The target was an XRE family transcriptional regulator from Dyadobacter.

Target sequence: MSIVGQRIRKYRKLMGWSQDLLAEKIDRKDKQTISHWETGKSDPSLKELIKLAEVLKATVAQLVGEAPMFEEPRENYVMLKKDDLIELQRKALELEDERIKHLKDQIKALKPSETEESESAEPDSSLE

Starting minibinder sequence: SIYRLHARGHPDEETGGVRFYHALEPVDDEEAVLFITSYVSPDEDVEIGPDEDEPGQSEELVEFFEENRLAFKLIARLFFRRFMRARRQ

The predicted pose of the binder on its target:
């Protein structure tokens, strides 16, 4: 519910850390404290925010919602317009269809019974 | 609508692939989020899906992800190729 709890959760999840591991990183033995912060059942103190910021490689301003969450460029995220992603989905389906067609053609070429294939067979190969 | 999809990659030493952790969120709604994990093998086969253990994720974003799963697979390959290109240096 709180912006602070949501920000802690997002930074933790992007590190791939469990709540237990985050608790360990801030020298706490109480993993339920992390859960309570993330759900908004309690708030971190200023001292706790400073430690969280250090461990999560963020600023206190980022944790409390006074700064944008992501300031790193390009390699760490992409921006997606909804329509562009829908178009990418359509193109992905087209690519999958082309791959299926190609595999079917390869399988067909391996079968002993021949299919109806007109033929300009011109197996001229010069090597060299 | 505009979304931000973050990715942090972690190499898997046993397989040679990369595991990614993602957050998908609309840029204008910080309360809506979907956490996604992906794994990209060295052959660029992709496993991707919502983090099933995480409660309280946006049902609208889950549905949007599932409707566009192939697009998200292509994006995971993009993150993989970026990650591997950086390692070749």
């Amino acid at each position: 519910m709180s912006i602070v709890g949501q920000r802690i959760r997002k930074y933790r999840k992007l590190m791939g850390w469990s709540q237990d591991l985050l608790a360990e990183k801030i020298d706490r033995k109480d993993k339920q404290t992390i859960s309570h912060w993330e759900t908004g059942k309690s708030d971190p103190s200023l001292k706790e925010l400073i430690k969280l910021a250090e461990v999560l490689k963020a600023t206190v301003a980022q944790l409390v919602g006074e700064a944008p969450m992501f300031e790193e460029p390009r390699e760490n995220y992409v921006m997606l317009k909804k329509d562009d992603l829908i178009e990418l989905q359509r193109k992905a389906l087209e690519l999958e269809d082309e791959r299926i067609k190609h595999l079917k053609d390869q399988i067909k070429a391996l079968k002993p019974s021949e299919t109806e294939e007109s033929e300009s067979a011109e197996p001229d190969s010069s090597l060299e | 609508s505009i979304y931000r999809l973050h990715a942090r990659g972690h190499p898997d030493e046993e397989t040679g692939g990369v595991r990614f952790y993602h957050a998908l969120e609309p840029v204008d709604d910080e309360e809506a989020v979907l956490f996604i994990t992906s794994y990209v093998s060295p052959d660029e086969d992709v496993e991707i899906g919502p983090d099933e253990d995480e409660p309280g994720q946006s049902e609208e974003l889950v549905e949007f992800f599932e409707e566009n799963r192939l697009a998200f697979k292509l994006i995971a390959r993009l993150f993989f190729r970026r990650f591997m290109r950086a390692r070749r240096q």

All structures and binding effects were computed with a model, and none was measured.

The first variant made the mutation E54D in a binder loop, where the glutamate lay against target R9 and K13 and formed salt bridges with both. Predicted affinity after E54D stood level with that of the starting design, which remained the current lead. The aspartate kept the bridge to R9 and still touched K13, but the K13 bridge disappeared, as did a backbone hydrogen bond from binder P55 to R9. A shorter acid apparently sufficed beside this basic patch.

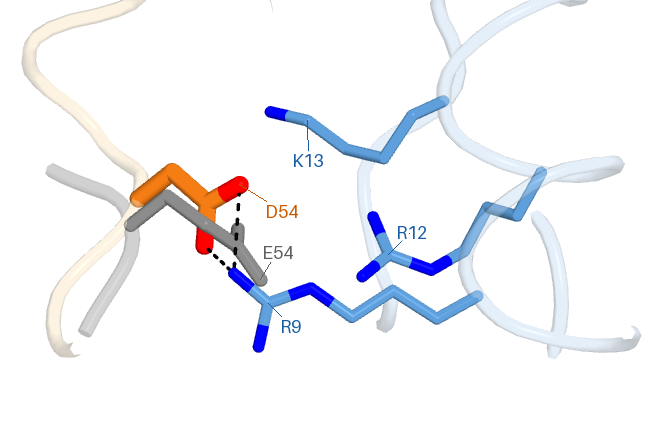
E54D near target R9, R12 and K13, with the old side chain in gray, the new one in orange and target residues in blue. These views use one predicted model apiece and draw its polar contacts as dashes; the discussion ignores those that don't recur across predictions.

L74E placed an acid in the binder's helix, where the leucine had rested on target L88. With it swapped in, the design ended up a stronger predicted binder and became the current lead. The glutamate still lay against L88, while binder L5 lost its packing on target L80. Glutamate's methylene groups can cover some nonpolar surface, but the contacts did not explain the gain.

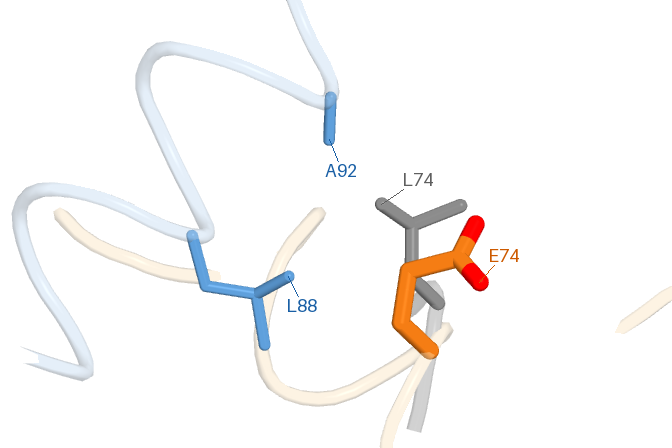
L74E beside target L88 and A92.

Further along the helix, R82Y replaced an arginine that hydrogen-bonded to the backbone of target R74. Versus the current lead, this variant was predicted to be a far weaker binder, and it was dropped. The tyrosine leaned on target E75 without that bond, and binder I2 and L5 picked up target M79 and L80, respectively. Tyrosine may have fitted this target loop too poorly to make up for what arginine supplied.

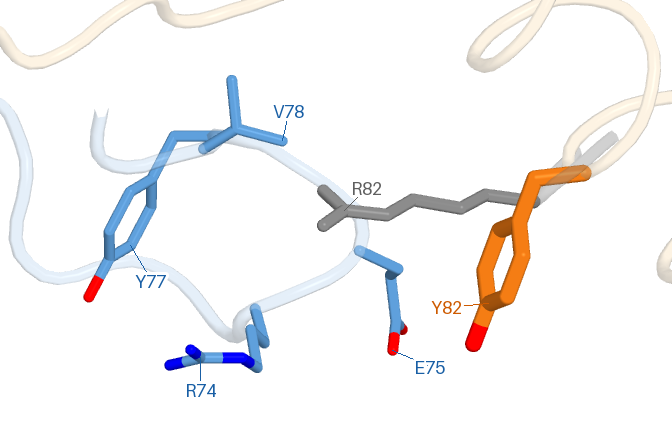
R82Y with target R74, E75, Y77 and V78.

N68T changed a helix residue that sat against target L85 and Q89. Once it was made, the modelled interaction was about as strong as before, and the current lead stayed. Threonine reached only Q89, while binder Y3 gained contact with target K82 and binder L5 with target L80. The asparagine's contact with L85 was probably minor or easily offset.

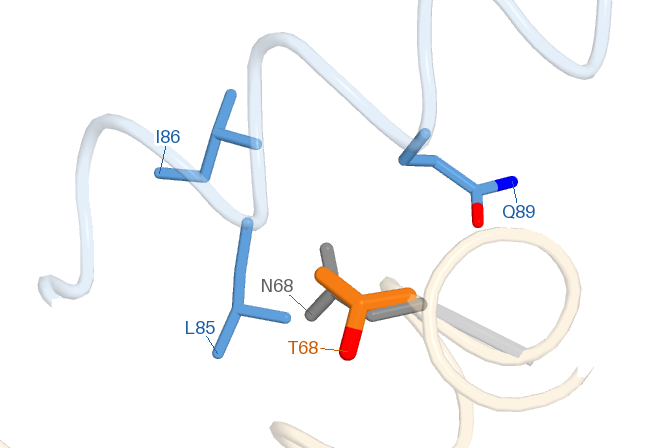
N68T next to target L85, I86 and Q89.

The next variant combined S1W and H10M. Binder S1 shared a backbone hydrogen bond with target K82, and H10, in the binder's first strand, touched target M15. In the model the pair seemed to diminish affinity, and neither mutation was kept. Tryptophan preserved the backbone bond, but methionine found no stable partner, and binder Y21 also lost M15. Poorer coverage of M15 may have outweighed contacts gained by binder L5 and E30, although neither mutation was tested alone.

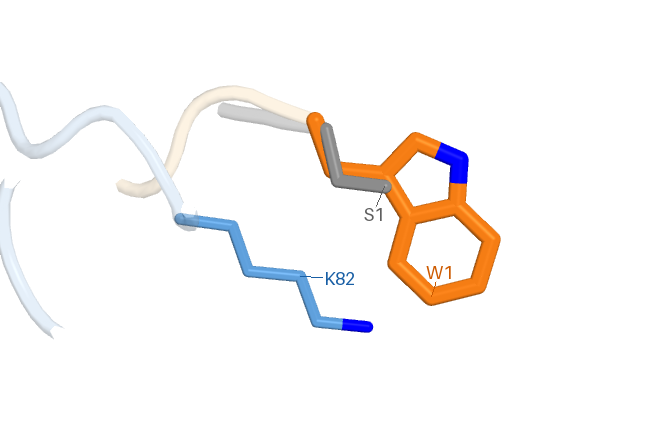
S1W beside target K82.

H6M altered the first strand where histidine contacted target L14, M69 and F70. This variant was computed to bind the target more strongly and became the current lead. Methionine kept M69 and F70 and exchanged L14 for target Y77. Binder R8 gained a hydrogen bond to the backbone of target K57, and binder E30 gained a salt bridge with target R7 and a backbone hydrogen bond to target K10. A flexible, nonpolar side chain plausibly suited this cluster of methionine and aromatic rings better than a polar imidazole did.

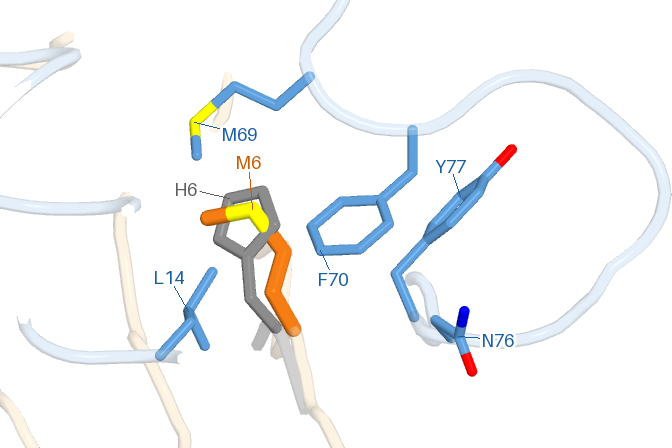
H6M among target L14, M69, F70, N76 and Y77.

In the binder's second strand, Y21L replaced a tyrosine that lay across target L14, M15 and G16, at the end of a helix. Predicted affinity after Y21L stood far below that of the current lead, so the tyrosine was retained. In an altered pose, leucine met target K10 and F70 instead, and binder R8 lost its hydrogen bond to the backbone of target L56. The broad ring probably helped seat the binder on the helix end in a way that leucine could not.

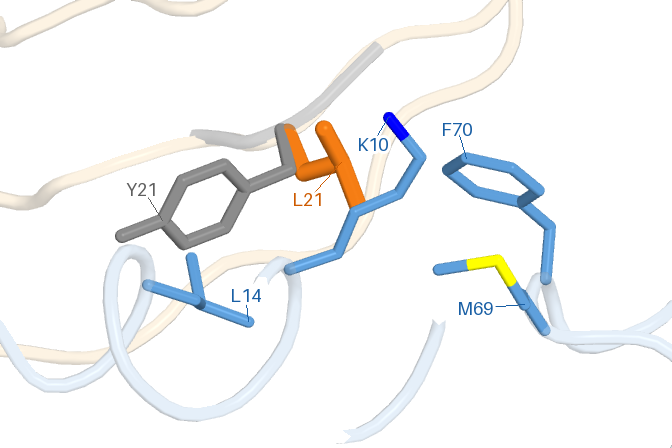
L21 of the Y21L variant near target K10, L14, M69 and F70, with the old binder superimposed on the new pose.

L70A trimmed a helix residue that touched target A92 and L93 and hydrogen-bonded through its backbone to target Q89. With alanine swapped in, the design was expected to bind much like the current lead, which was unchanged. The backbone bond and the L93 contact survived, while the A92 contact went, along with binder E54's packing on target R9. Leucine's extra bulk appeared to add little here.

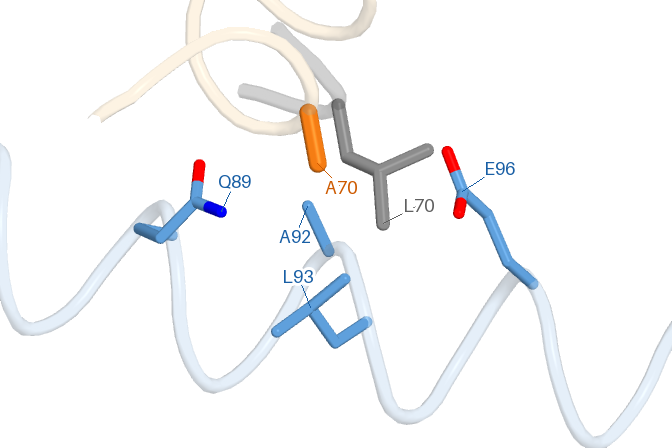
L70A facing target Q89, A92, L93 and E96.

E31Q and F35E were made together. Binder E31, in a loop, only grazed target M1 and Q6, whereas F35, in the third strand, lay against target R9, K10 and K13. Versus the current lead, the variant was by far the weaker binder in the prediction and was set aside. Q31 made no lasting contact, and E35 kept only K13, now with a salt bridge. Binder R8 lost target M15, and binder E30 lost its bonds to target R7 and K10. The likelier cause was removal of a ring that covered the aliphatic stems of the basic residues, but the paired mutations left this unproven.

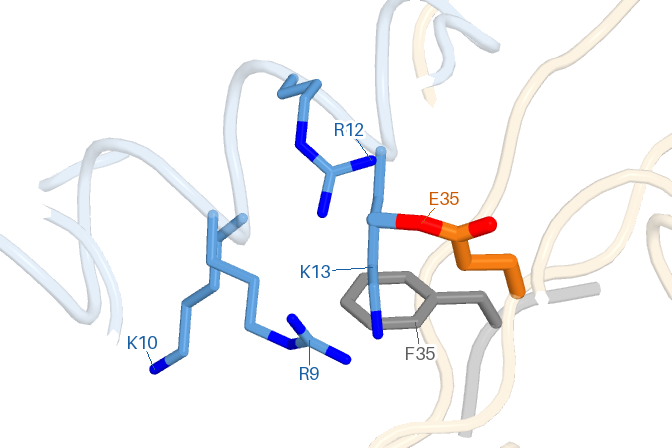
F35E against target R9, K10, R12 and K13.

N68Y put a large ring at a helix position where asparagine, in the current lead, touched target L85. Once it was made, the predicted strength of the interaction was essentially preserved, and the mutation was not adopted. Tyrosine spread over target L85, I86 and Q89, and binder E67 and F72 gained contacts. However, binder S1 lost its backbone bond to target K82, and binder L70 and A71 lost some packing. Gains and losses may have cancelled at a position that had also tolerated threonine.

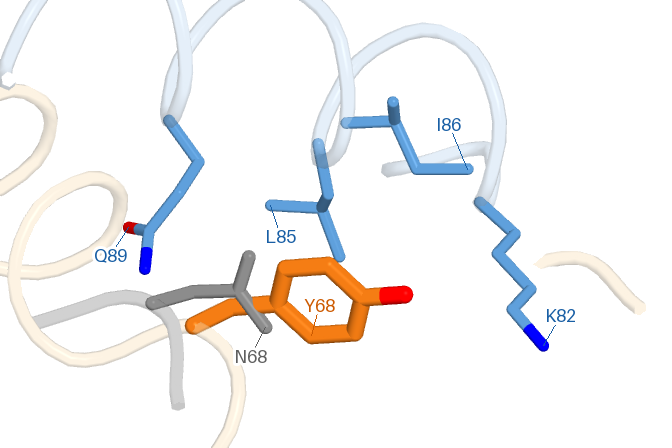
N68Y with target K82, L85, I86 and Q89.

F72Y added a hydroxyl to a ring on the binder's helix that rested on target L85. It seemed to leave computed affinity intact, and the current lead kept its phenylalanine. Tyrosine made the same contact, which suggested that the ring did the packing and the hydroxyl contributed little.

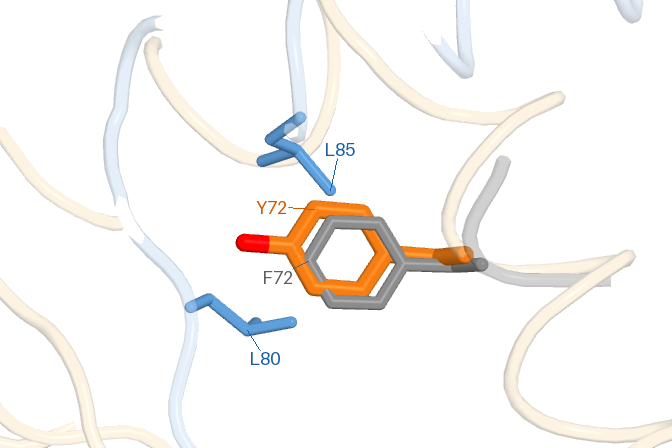
F72Y near target L80 and L85.

Another variant paired A23V with F64L. Binder A23, in the second strand, barely reached target L14, and F64, in the helix, lay on target K82 and L85. The variant was a stronger predicted binder of the target, and both mutations passed into the current lead. Valine packed against target K10 and L14, while leucine kept the phenylalanine's partners. Valine favors strands and may have filled a gap, but a better fit of leucine could also have contributed, and the effects were not separated.

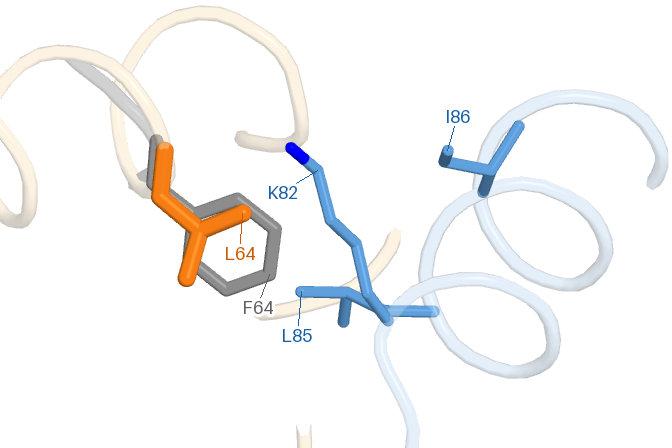
F64L beside target K82, L85 and I86.

R69H changed a helix residue whose link to the target was a backbone hydrogen bond to Q89. Modelled affinity after R69H stood level with that of the current lead, so arginine stayed. Histidine made the same bond, as would be expected for a contact formed by the main chain.

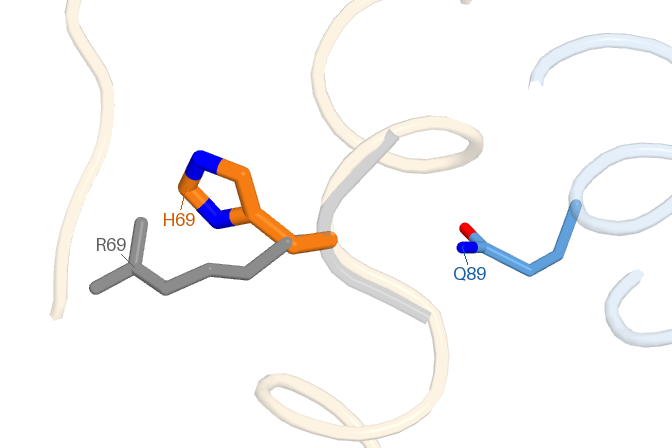
R69H next to target Q89.

R82W replaced the helix arginine that by then hydrogen-bonded to the backbones of target R74 and Y77 and touched target E75. With tryptophan swapped in, predicted binding ended up about the same, and the current lead was retained. The indole gave up those contacts and settled on target V78. Lost hydrogen bonds alone therefore could not readily explain the large drop with R82Y. Nonpolar packing on V78 may have compensated where tyrosine's contact with E75 did not, though the mutations were made in different backgrounds.

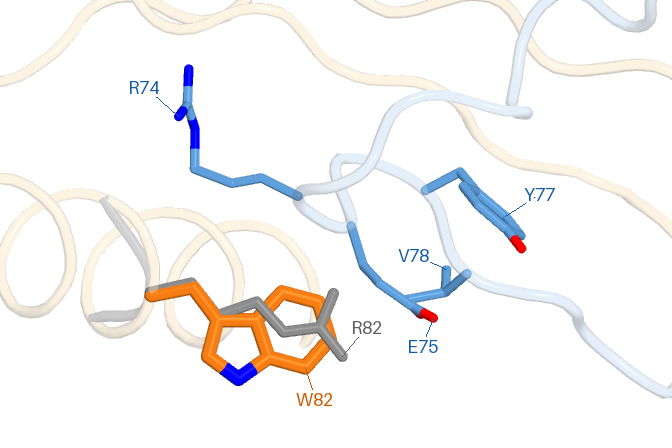
R82W with target R74, E75, Y77 and V78.

R69E reversed the charge of the helix residue whose backbone bonded to target Q89. Versus the current lead, this variant was predicted to be an equally good binder and was not carried forward. The bond persisted with glutamate, as it had with histidine, suggesting that side-chain charge mattered little here.

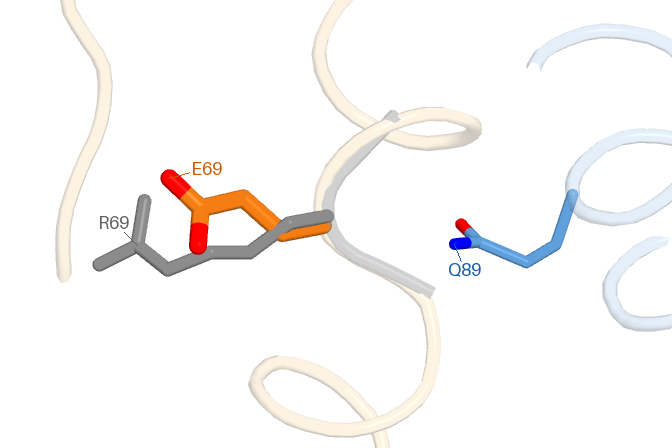
R69E beside target Q89.

E30K reversed a charge in a binder loop, where glutamate formed a salt bridge with target R7 and a backbone hydrogen bond to target K10. Once it was made, computed binding held at about the same level, and the current lead stood. Lysine only brushed target Q6, and binder V27 lost contact with target M79. The glutamate's bonds thus looked dispensable, perhaps because water competed for them, and their loss was unlikely to explain the drop with E31Q and F35E.

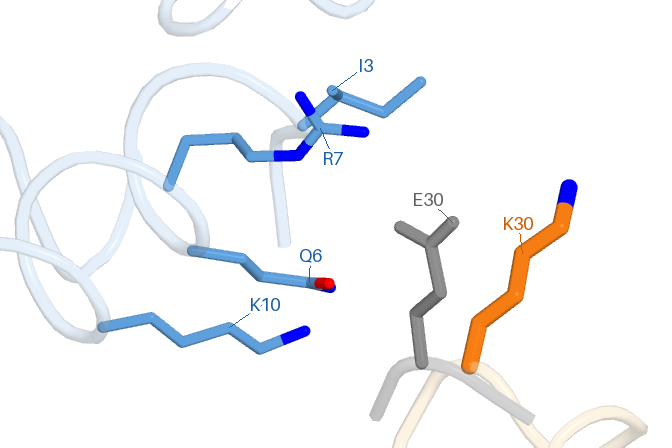
E30K near target I3, Q6, R7 and K10.

A32S and L78M came as a pair. Binder A32, in a loop, had no consistent contact with the target, and L78, in the helix, lightly touched target V78. Together they seemed to leave predicted affinity intact, and neither was kept. Serine likewise found no partner, while methionine packed more fully on V78. That extra contact was apparently too modest to matter.

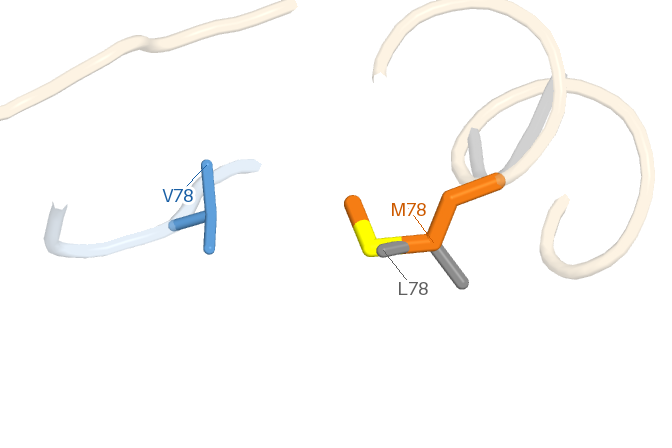
L78M against target V78.

Y3T changed a residue in the first strand that paired, backbone to backbone, with target L80. As a variant of the current lead, it was modelled as an equally effective binder and did not replace it. Threonine kept the pairing and added a hydrogen bond to the L80 backbone. Binder F72 also gained L80, while binder E54 lost a salt bridge with target R12 and binder L64 lost target K82. The strand pairing probably mattered more than the side chain.

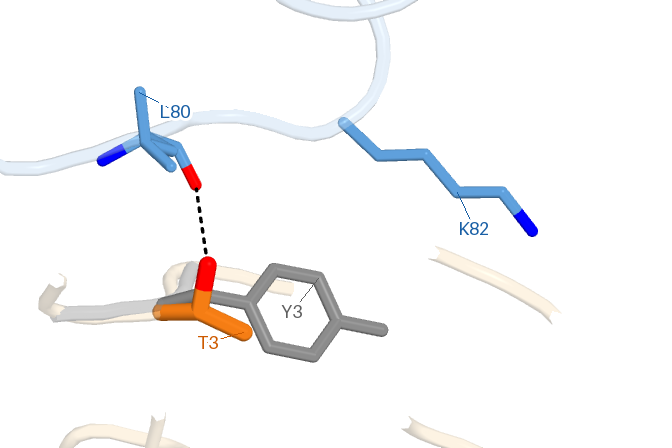
Y3T alongside target L80 and K82.

The best design overall carried H6M, A23V, F64L and L74E, and it was predicted to bind far better than the start, with a confidently modelled interface.

Final minibinder sequence: SIYRLMARGHPDEETGGVRFYHVLEPVDDEEAVLFITSYVSPDEDVEIGPDEDEPGQSEELVELFEENRLAFKEIARLFFRRFMRARRQ

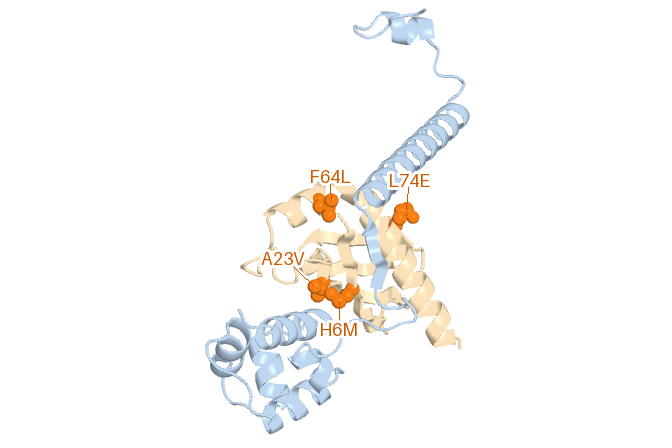
The final complex, with the target in pale blue, the binder in pale orange and the side chains that differ from the start as orange spheres.

Taken together, the predictions favored a binder that paired its backbone with the target's strand region, through binder positions 1, 3, 5 and 7 against target K82, L80, V78 and N76. Alongside that pairing, they preferred nonpolar methionine to histidine at binder position 6, near target M69. On the target helix from R9 to M15, they favored packing, most clearly by an aromatic ring at binder position 21. Paired mutations gave less direct support for binder H10, V23 and F35. Acids at binder positions 25, 51 and 54 met that helix's basic residues, and either acid served at 54.

The binder's helix covered target L85 to L93 with nonpolar side chains, including L64, A71 and F72, and with backbone hydrogen bonds to target Q89. The predictions preferred glutamate to leucine at binder position 74, for no evident structural reason, and accepted arginine or tryptophan at 82. Binder positions 3, 30, 68, 69, 70 and 72 tolerated the mutations tried. The changes to avoid, according to the predictions, were Y21L, R82Y and the E31Q and F35E pair, and less severely the S1W and H10M pair.